# Mutating a nanobody against antibiotic biosynthesis monooxygenase

The target is antibiotic biosynthesis monooxygenase from Burkholderiales: MQALVVEFRIYAPHIDAFAKAIVENARASREGEPGCRQFDVCRDPSDPSVFFLYELYDDEAAVQAHLQSPHFLQMNAATEDWVSAKTVWRRERIAP

The starting nanobody, numbered sequentially rather than by an antibody scheme: QVQLVESGGGLAQAGGSLRLSCAASGRRISHLPMAWFRQPPGKEREFVAAGHAGDARTYYADSVKGRFTISRDNAKNTVYLQMNSLKPEDTAVYYCAAGEIFDGLRERDFHYWGQGTQVTVSS

This is the structural model for those sequences.
Amino acid sequence: MQALVVEFRIYAPHIDAFAKAIVENARASREGEPGCRQFDVCRDPSDPSVFFLYELYDDEAAVQAHLQSPHFLQMNAATEDWVSAKTVWRRERIAP
Amino acid sequence: QVQLVESGGGLAQAGGSLRLSCAASGRRISHLPMAWFRQPPGKEREFVAAGHAGDARTYYADSVKGRFTISRDNAKNTVYLQMNSLKPEDTAVYYCAAGEIFDGLRERDFHYWGQGTQVTVSS
């Protein structure tokens, strides 16, 4: 399985709107993508501007399907100017 | 969507220099991994250089290492490829590319592509 490990930092005025947008993207991914197995949205409890995502996909093809999905593209378009920093790492999940 | 427009290609002499530019719109390049690929005449497109946003690391194909430098100007939303000590084998169409995943260096890891700019190096 392929994991995407994502961190966002959000400009303060947009934190609540971003949280709503990323939670909806997570729901759309879980419900609309056959290859999306898990999509966790986490916040840093000491810094409300920092979000951490753990996303799990069947394989690389499932990752590409997510990155080309309408809900992913729409989320990026809506949130681009709210994001001060973003990192996305791909990892192979070898266990539970 | 991301639109990418390359410029700065042209004719150079062996040993000369060129600087390619890639102007991006629709997304901030500070959020994206950015790369240069090239397609030599009659050959498949090949990786040249990459730089990742949030990580200052840069990556180069062995054939260009020490001669080419990738850089970016986030304020201008523009990526550059400085090409020094040019050789005839550097003749190719050069493409700017952007991806979503920071540690991807393969052609399929890049989802947005420019139309390319021709570089011709004569002996």

All structures and binding effects here are computed, and would take experiments to confirm.

## R28Y, H31R and D109G

In the nanobody's CDR1, Arg28 touches target Glu80 and pairs with Asp81, while His31 hydrogen-bonds to Glu80 and Val83. In CDR3, Asp109 pairs with target Arg90. Do these mutations weaken or strengthen binding?

Prediction: They weaken it greatly. The model cannot place the mutant reliably, perhaps because salt bridges disappear from both loops. The starting design remains the parent sequence.

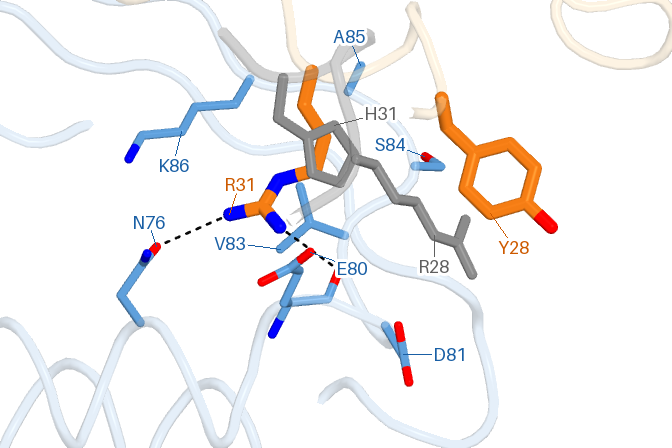
H31R and R28Y near target Glu80, Asp81 and Val83, with old side chains gray, new ones orange and target residues blue. Each close-up shows one of several predicted models, with close polar atoms joined by dashes; the text counts only contacts that most of the models share.

## H31L, G54S and R108Y

His31 lies against target Glu80 and Val83, Gly54 in CDR2 has no lasting contact, and Arg108 in CDR3 pairs with target Glu60. How would you characterise the outcome?

Prediction: Improved binding, and all three mutations carry forward. Leu31 rests on target Val83 and Ala85, Ser54 grazes Lys86 and Thr87, and Tyr108 leans on Glu60. Leucine plausibly suits that nonpolar patch, though its contribution is not isolated.

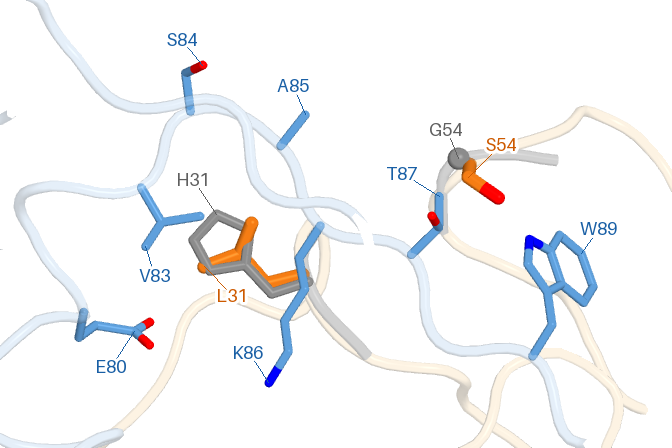
H31L and G54S beside target Val83, Ala85, Lys86 and Thr87.

## R28Y, L31M and D109H

Arg28 now bonds with target Glu80 and Val83, Leu31 covers Val83 and Ala85, and Asp109 pairs with Arg90. Would these swaps be an upgrade?

Prediction: No, a major downgrade, with no dependable binding mode. Removing the charges at 28 and 109 is again a possible cause.

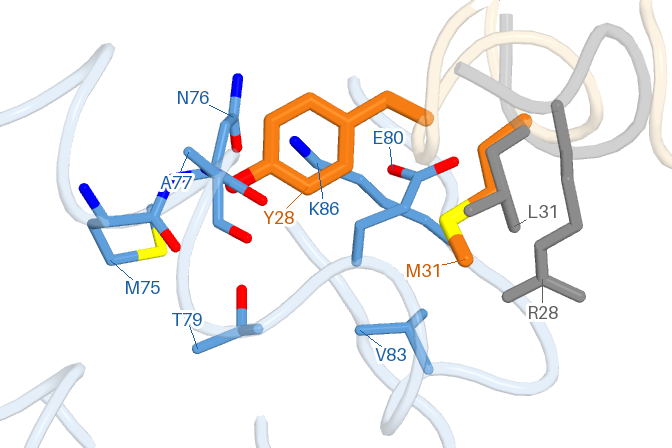
R28Y and L31M laid onto the parent's pose, near target Glu80 and Val83.

## R28S, L31Y and E100V

Arg28 and Leu31 meet the target around Val83. Glu100 in CDR3 touches target Leu67 and Phe72, hydrogen-bonds to Asn76 and pairs with Lys86. Does binding weaken or strengthen?

Prediction: It weakens sharply, and the placement becomes uncertain. Tyrosine may be too bulky at 31, but the mutations cannot be separated.

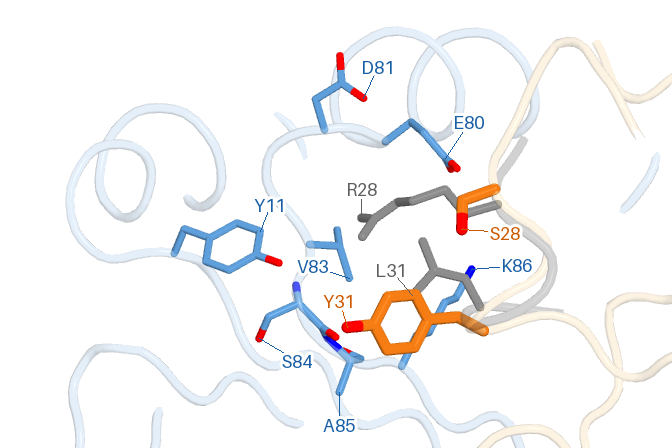
L31Y and R28S laid onto the parent's pose, near target Glu80, Val83 and Ala85.

## F102R, G104L and Y112N

In CDR3, Phe102 spans the target strand from Lys86 to Trp89, bonding backbone to backbone with Val88. Gly104 brushes target Arg90, and Tyr112 brushes Leu73. What is the effect on binding?

Prediction: Severely impaired binding. Arg102 keeps the backbone bond but covers less of the strand, Leu104 meets target Arg90, and Asn112 loses touch. Added positive charge may be unwelcome near target Lys86 and Arg90.

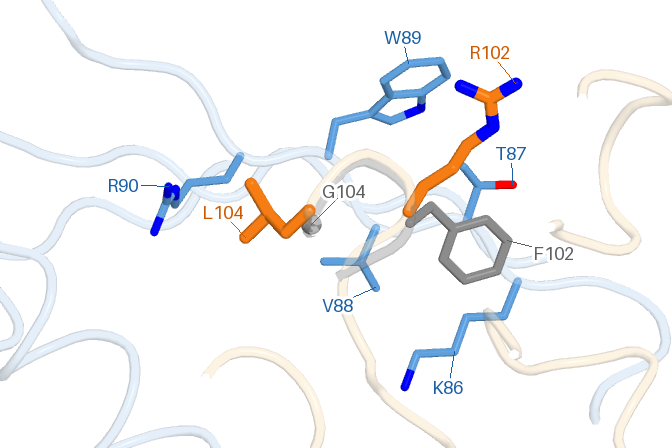
F102R and G104L along target Lys86 to Arg90.

## L31M, F102W and D109E

Leu31 contacts target Val83 and Ala85, Phe102 lines the Val88 strand, and Asp109 pairs with Arg90. Suppose these go in: is that an upgrade?

Prediction: No, a steep downgrade, without a trustworthy pose. Each swap preserves chemical character but lengthens or enlarges the side chain, so space may be tight.

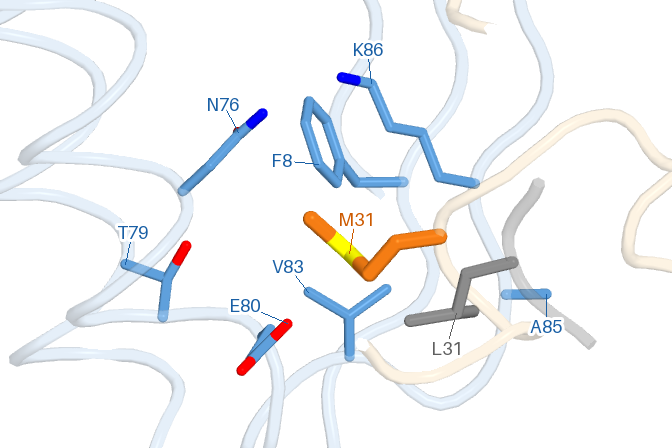
L31M near target Glu80, Val83 and Ala85.

## R27H, R28L and Y112L

Arg27 and Arg28 in CDR1 both form salt bridges with target Glu80, while Tyr112 skims Leu73. Is binding weaker or stronger with these mutations?

Prediction: Much weaker. His27 and Leu28 still hydrogen-bond to target Glu80, and Leu112 drifts out of contact. Leaving Glu80 without a charged partner is a likely cost.

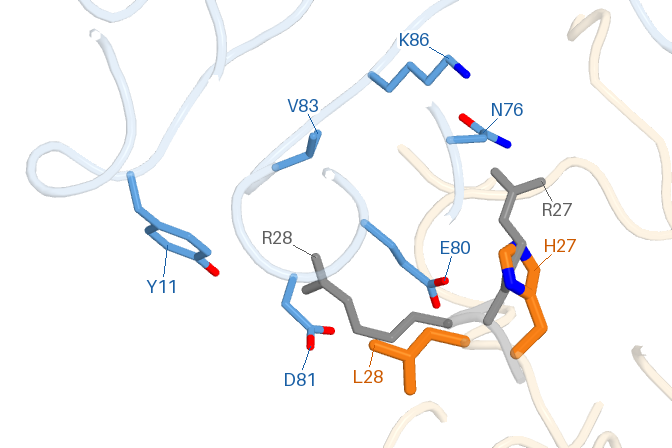
R28L and R27H around target Glu80 and Asp81.

## L31R, S54W and F102I

Leu31, Ser54 and Phe102 sit along the target stretch from Val83 to Trp89, with Ser54 only just touching. How does binding fare?

Prediction: It is badly impaired, and no convincing complex emerges. Arginine may mismatch the nonpolar patch at 31, and tryptophan may crowd the strand at 54.

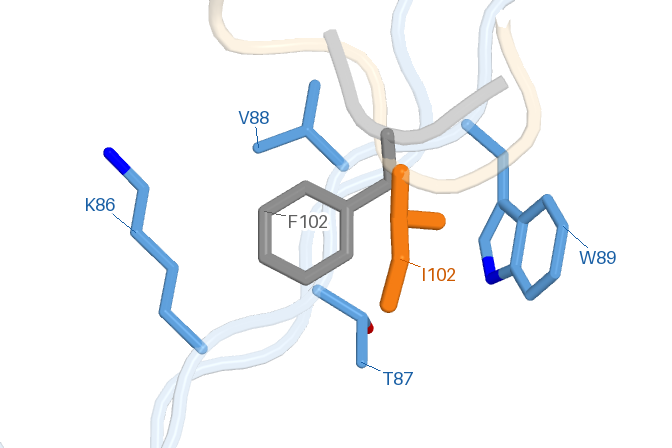
F102I beside target Lys86, Thr87, Val88 and Trp89.

## R28I, E100W and D103S

Arg28 pairs with target Glu80, and Glu100 with Lys86. Asp103 in CDR3 rests on target Trp89, bonds to Arg90's backbone and pairs with Arg91. Would these changes be an upgrade?

Prediction: No, a large downgrade, leaving the pose unresolved. Giving up all these charge pairs together may be too costly.

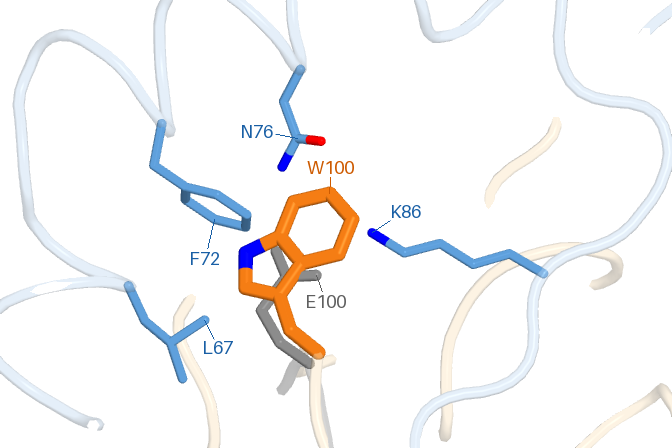
E100W among target Leu67, Phe72, Asn76 and Lys86.

## I101Y, D103Y and G104E

Ile101 in CDR3 nestles against target Leu4, Leu67 and Arg90, Asp103 pairs with Arg91, and Gly104 lightly touches Arg90. Do these mutations weaken or strengthen binding?

Prediction: They weaken it drastically, with no reliable placement. Three larger side chains may overfill this part of the interface.

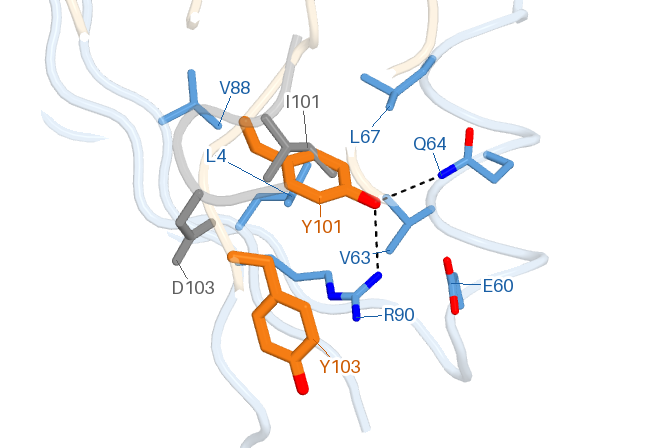
I101Y and D103Y near target Leu4, Leu67, Val88 and Arg90.

## R27S, E100L and F102L

Arg27 pairs with target Glu80, Glu100 reaches Leu67, Phe72, Asn76 and Lys86, and Phe102 follows the Val88 strand. How would you describe the result?

Prediction: Impaired binding. Ser27 hydrogen-bonds to target Glu80, Leu100 keeps only Leu67 and Phe72, and Leu102 retains the backbone bond but covers less strand. The leucines seemingly do not repay the lost salt bridges.

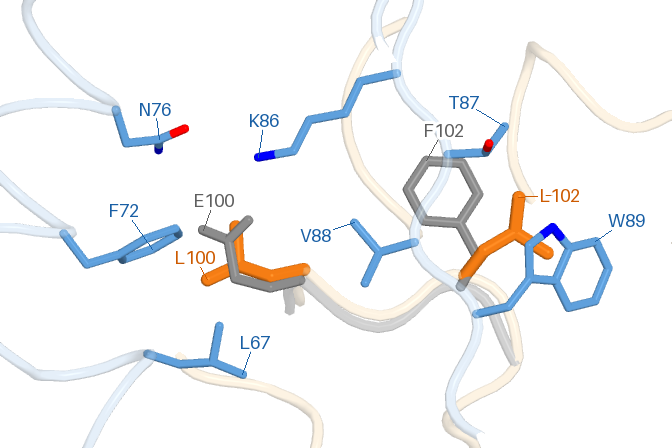
E100L and F102L near target Leu67, Phe72 and Thr87 to Trp89.

## S54A, Y108R and Y112K

Ser54 grazes target Lys86 and Thr87, Tyr108 lies on Glu60, and Tyr112 brushes Leu73. Is this set an upgrade?

Prediction: No, a downgrade. Ala54 only skims target Thr87, and Lys112 has no steady partner. The restored Arg108 grazes target Gln64 without regaining its Glu60 salt bridge, hinting that tyrosine fits better here.

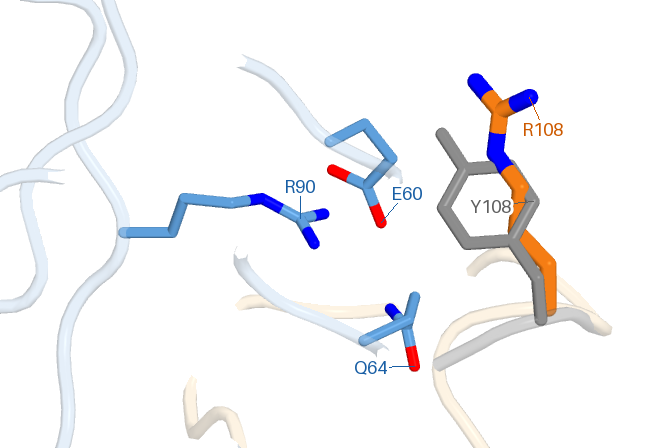
Y108R near target Glu60, Gln64 and Arg90.

## S30R, E100Y and F102S

Ser30 in CDR1 has no lasting contact. Glu100 touches target Leu67, Phe72, Asn76 and Lys86, and Phe102 covers Lys86 to Trp89. Does binding weaken or strengthen?

Prediction: It strengthens, and this mutant becomes the parent sequence. Arg30 hydrogen-bonds to the backbone of target Glu80 and Val83. Tyr100 spreads over target Leu67, Phe72 and Leu73, a hydrophobic surface suited to a ring. Ser102 keeps the backbone bond to target Val88 and adds one through its hydroxyl. Any of these could drive the gain.

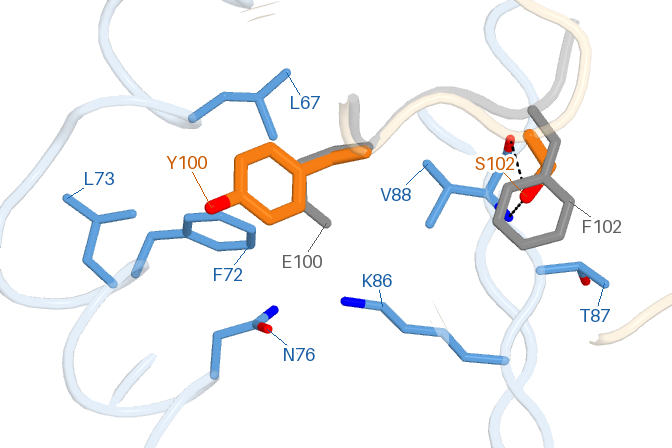
E100Y and F102S near target Leu67, Phe72, Leu73 and Val88.

## R28N, D55Q and Y100I

Arg28 now pairs with target Glu80 and Asp81, Asp55 in CDR2 has no steady contact, and Tyr100 covers target Leu67, Phe72 and Leu73. What happens to binding?

Prediction: It is impaired. Asn28 hydrogen-bonds to target Glu80 without the salt bridges, Gln55 stays clear, and Ile100 misses Leu73. Isoleucine's shorter reach may contribute.

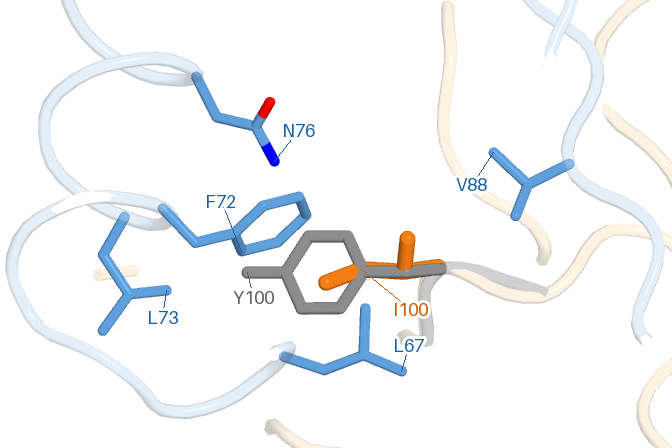
Y100I beside target Leu67, Phe72 and Leu73.

## R30H, S54L and S102L

Each old side chain hydrogen-bonds to the target's backbone: Arg30 at Glu80 and Val83, Ser54 now at Lys86, and Ser102 at Val88. Would swapping them be an upgrade?

Prediction: No, a severe downgrade, and the model finds no settled pose. Leucine's side chain cannot hydrogen-bond, and histidine lacks arginine's reach, which may explain it.

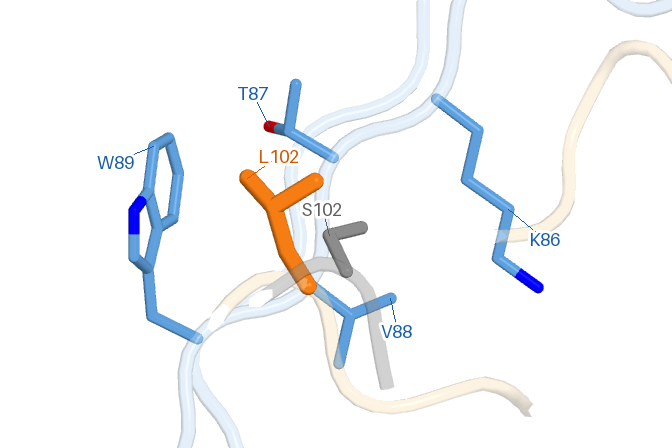
S102L along target Lys86 to Trp89.

## R28T, P33N and H111Q

Arg28 pairs with target Glu80 and Asp81, and Pro33 in CDR1 makes no regular contact. His111 in CDR3 hydrogen-bonds to target Gln64 and touches Leu67. Weaker or stronger?

Prediction: Stronger, giving a new parent sequence. Thr28 rests on target Glu80, Asn33 stays out of contact, and Gln111 keeps histidine's partners. Nanobody Tyr108 gains a hydrogen bond to target Arg90. The contacts do not fully explain the gain, but Arg28 appears dispensable with Arg27 and Arg30 present.

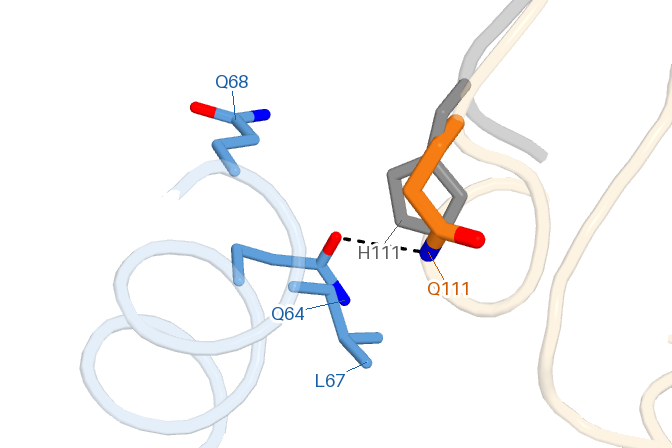
H111Q beside target Gln64, Leu67 and Gln68.

## L31M, Y100R and I101A

Leu31 touches target Val83, Tyr100 sits on Leu67 and Phe72, and Ile101 meets Leu67 and Arg90. How would you characterise this mutant's binding?

Prediction: Greatly impaired, with no credible pose. Adding charge at 100 and trimming 101 probably undermine the hydrophobic contact around target Leu67.

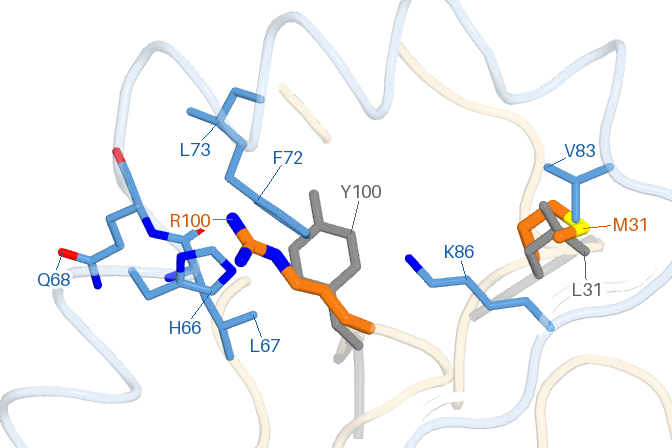
Y100R and L31M laid onto the parent's pose, near target Leu67, Phe72 and Val83.

## The final design

The best design carries R28T, S30R, H31L, P33N, G54S, E100Y, F102S, R108Y and H111Q. It is predicted to bind far better than the start, with a confidently modelled interface.

Final sequence: QVQLVESGGGLAQAGGSLRLSCAASGRTIRLLNMAWFRQPPGKEREFVAAGHASDARTYYADSVKGRFTISRDNAKNTVYLQMNSLKPEDTAVYYCAAGYISDGLREYDFQYWGQGTQVTVSS

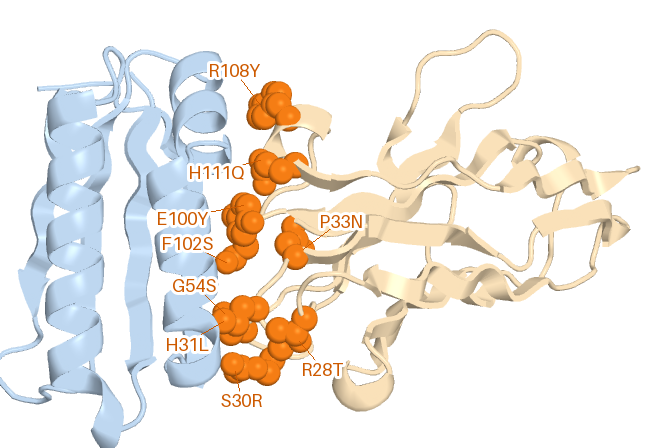
The final complex, with the target pale blue, the nanobody pale orange and side chains that differ from the start as orange spheres.

## What this target wants from a binder

The predictions favor a CDR3 with Tyr100 and Ile101 against the target's hydrophobic surface around Leu67, and a small hydrogen-bonding serine at 102 against the backbone of Val88. They keep Asp103 and Asp109 opposite target Arg91 and Arg90, with Tyr108 bridging Glu60 and Arg90, and Gln111 bonding to Gln64.

In the other loops, they favor Arg27 and Arg30 around target Glu80, leucine at 31 on Val83, and serine at 54 beside the backbone of Lys86.

They argue against removing those charge pairs, adding bulk at 54, or replacing Leu31 or Ile101. Because the mutations always come in threes, these preferences are inferences from combinations.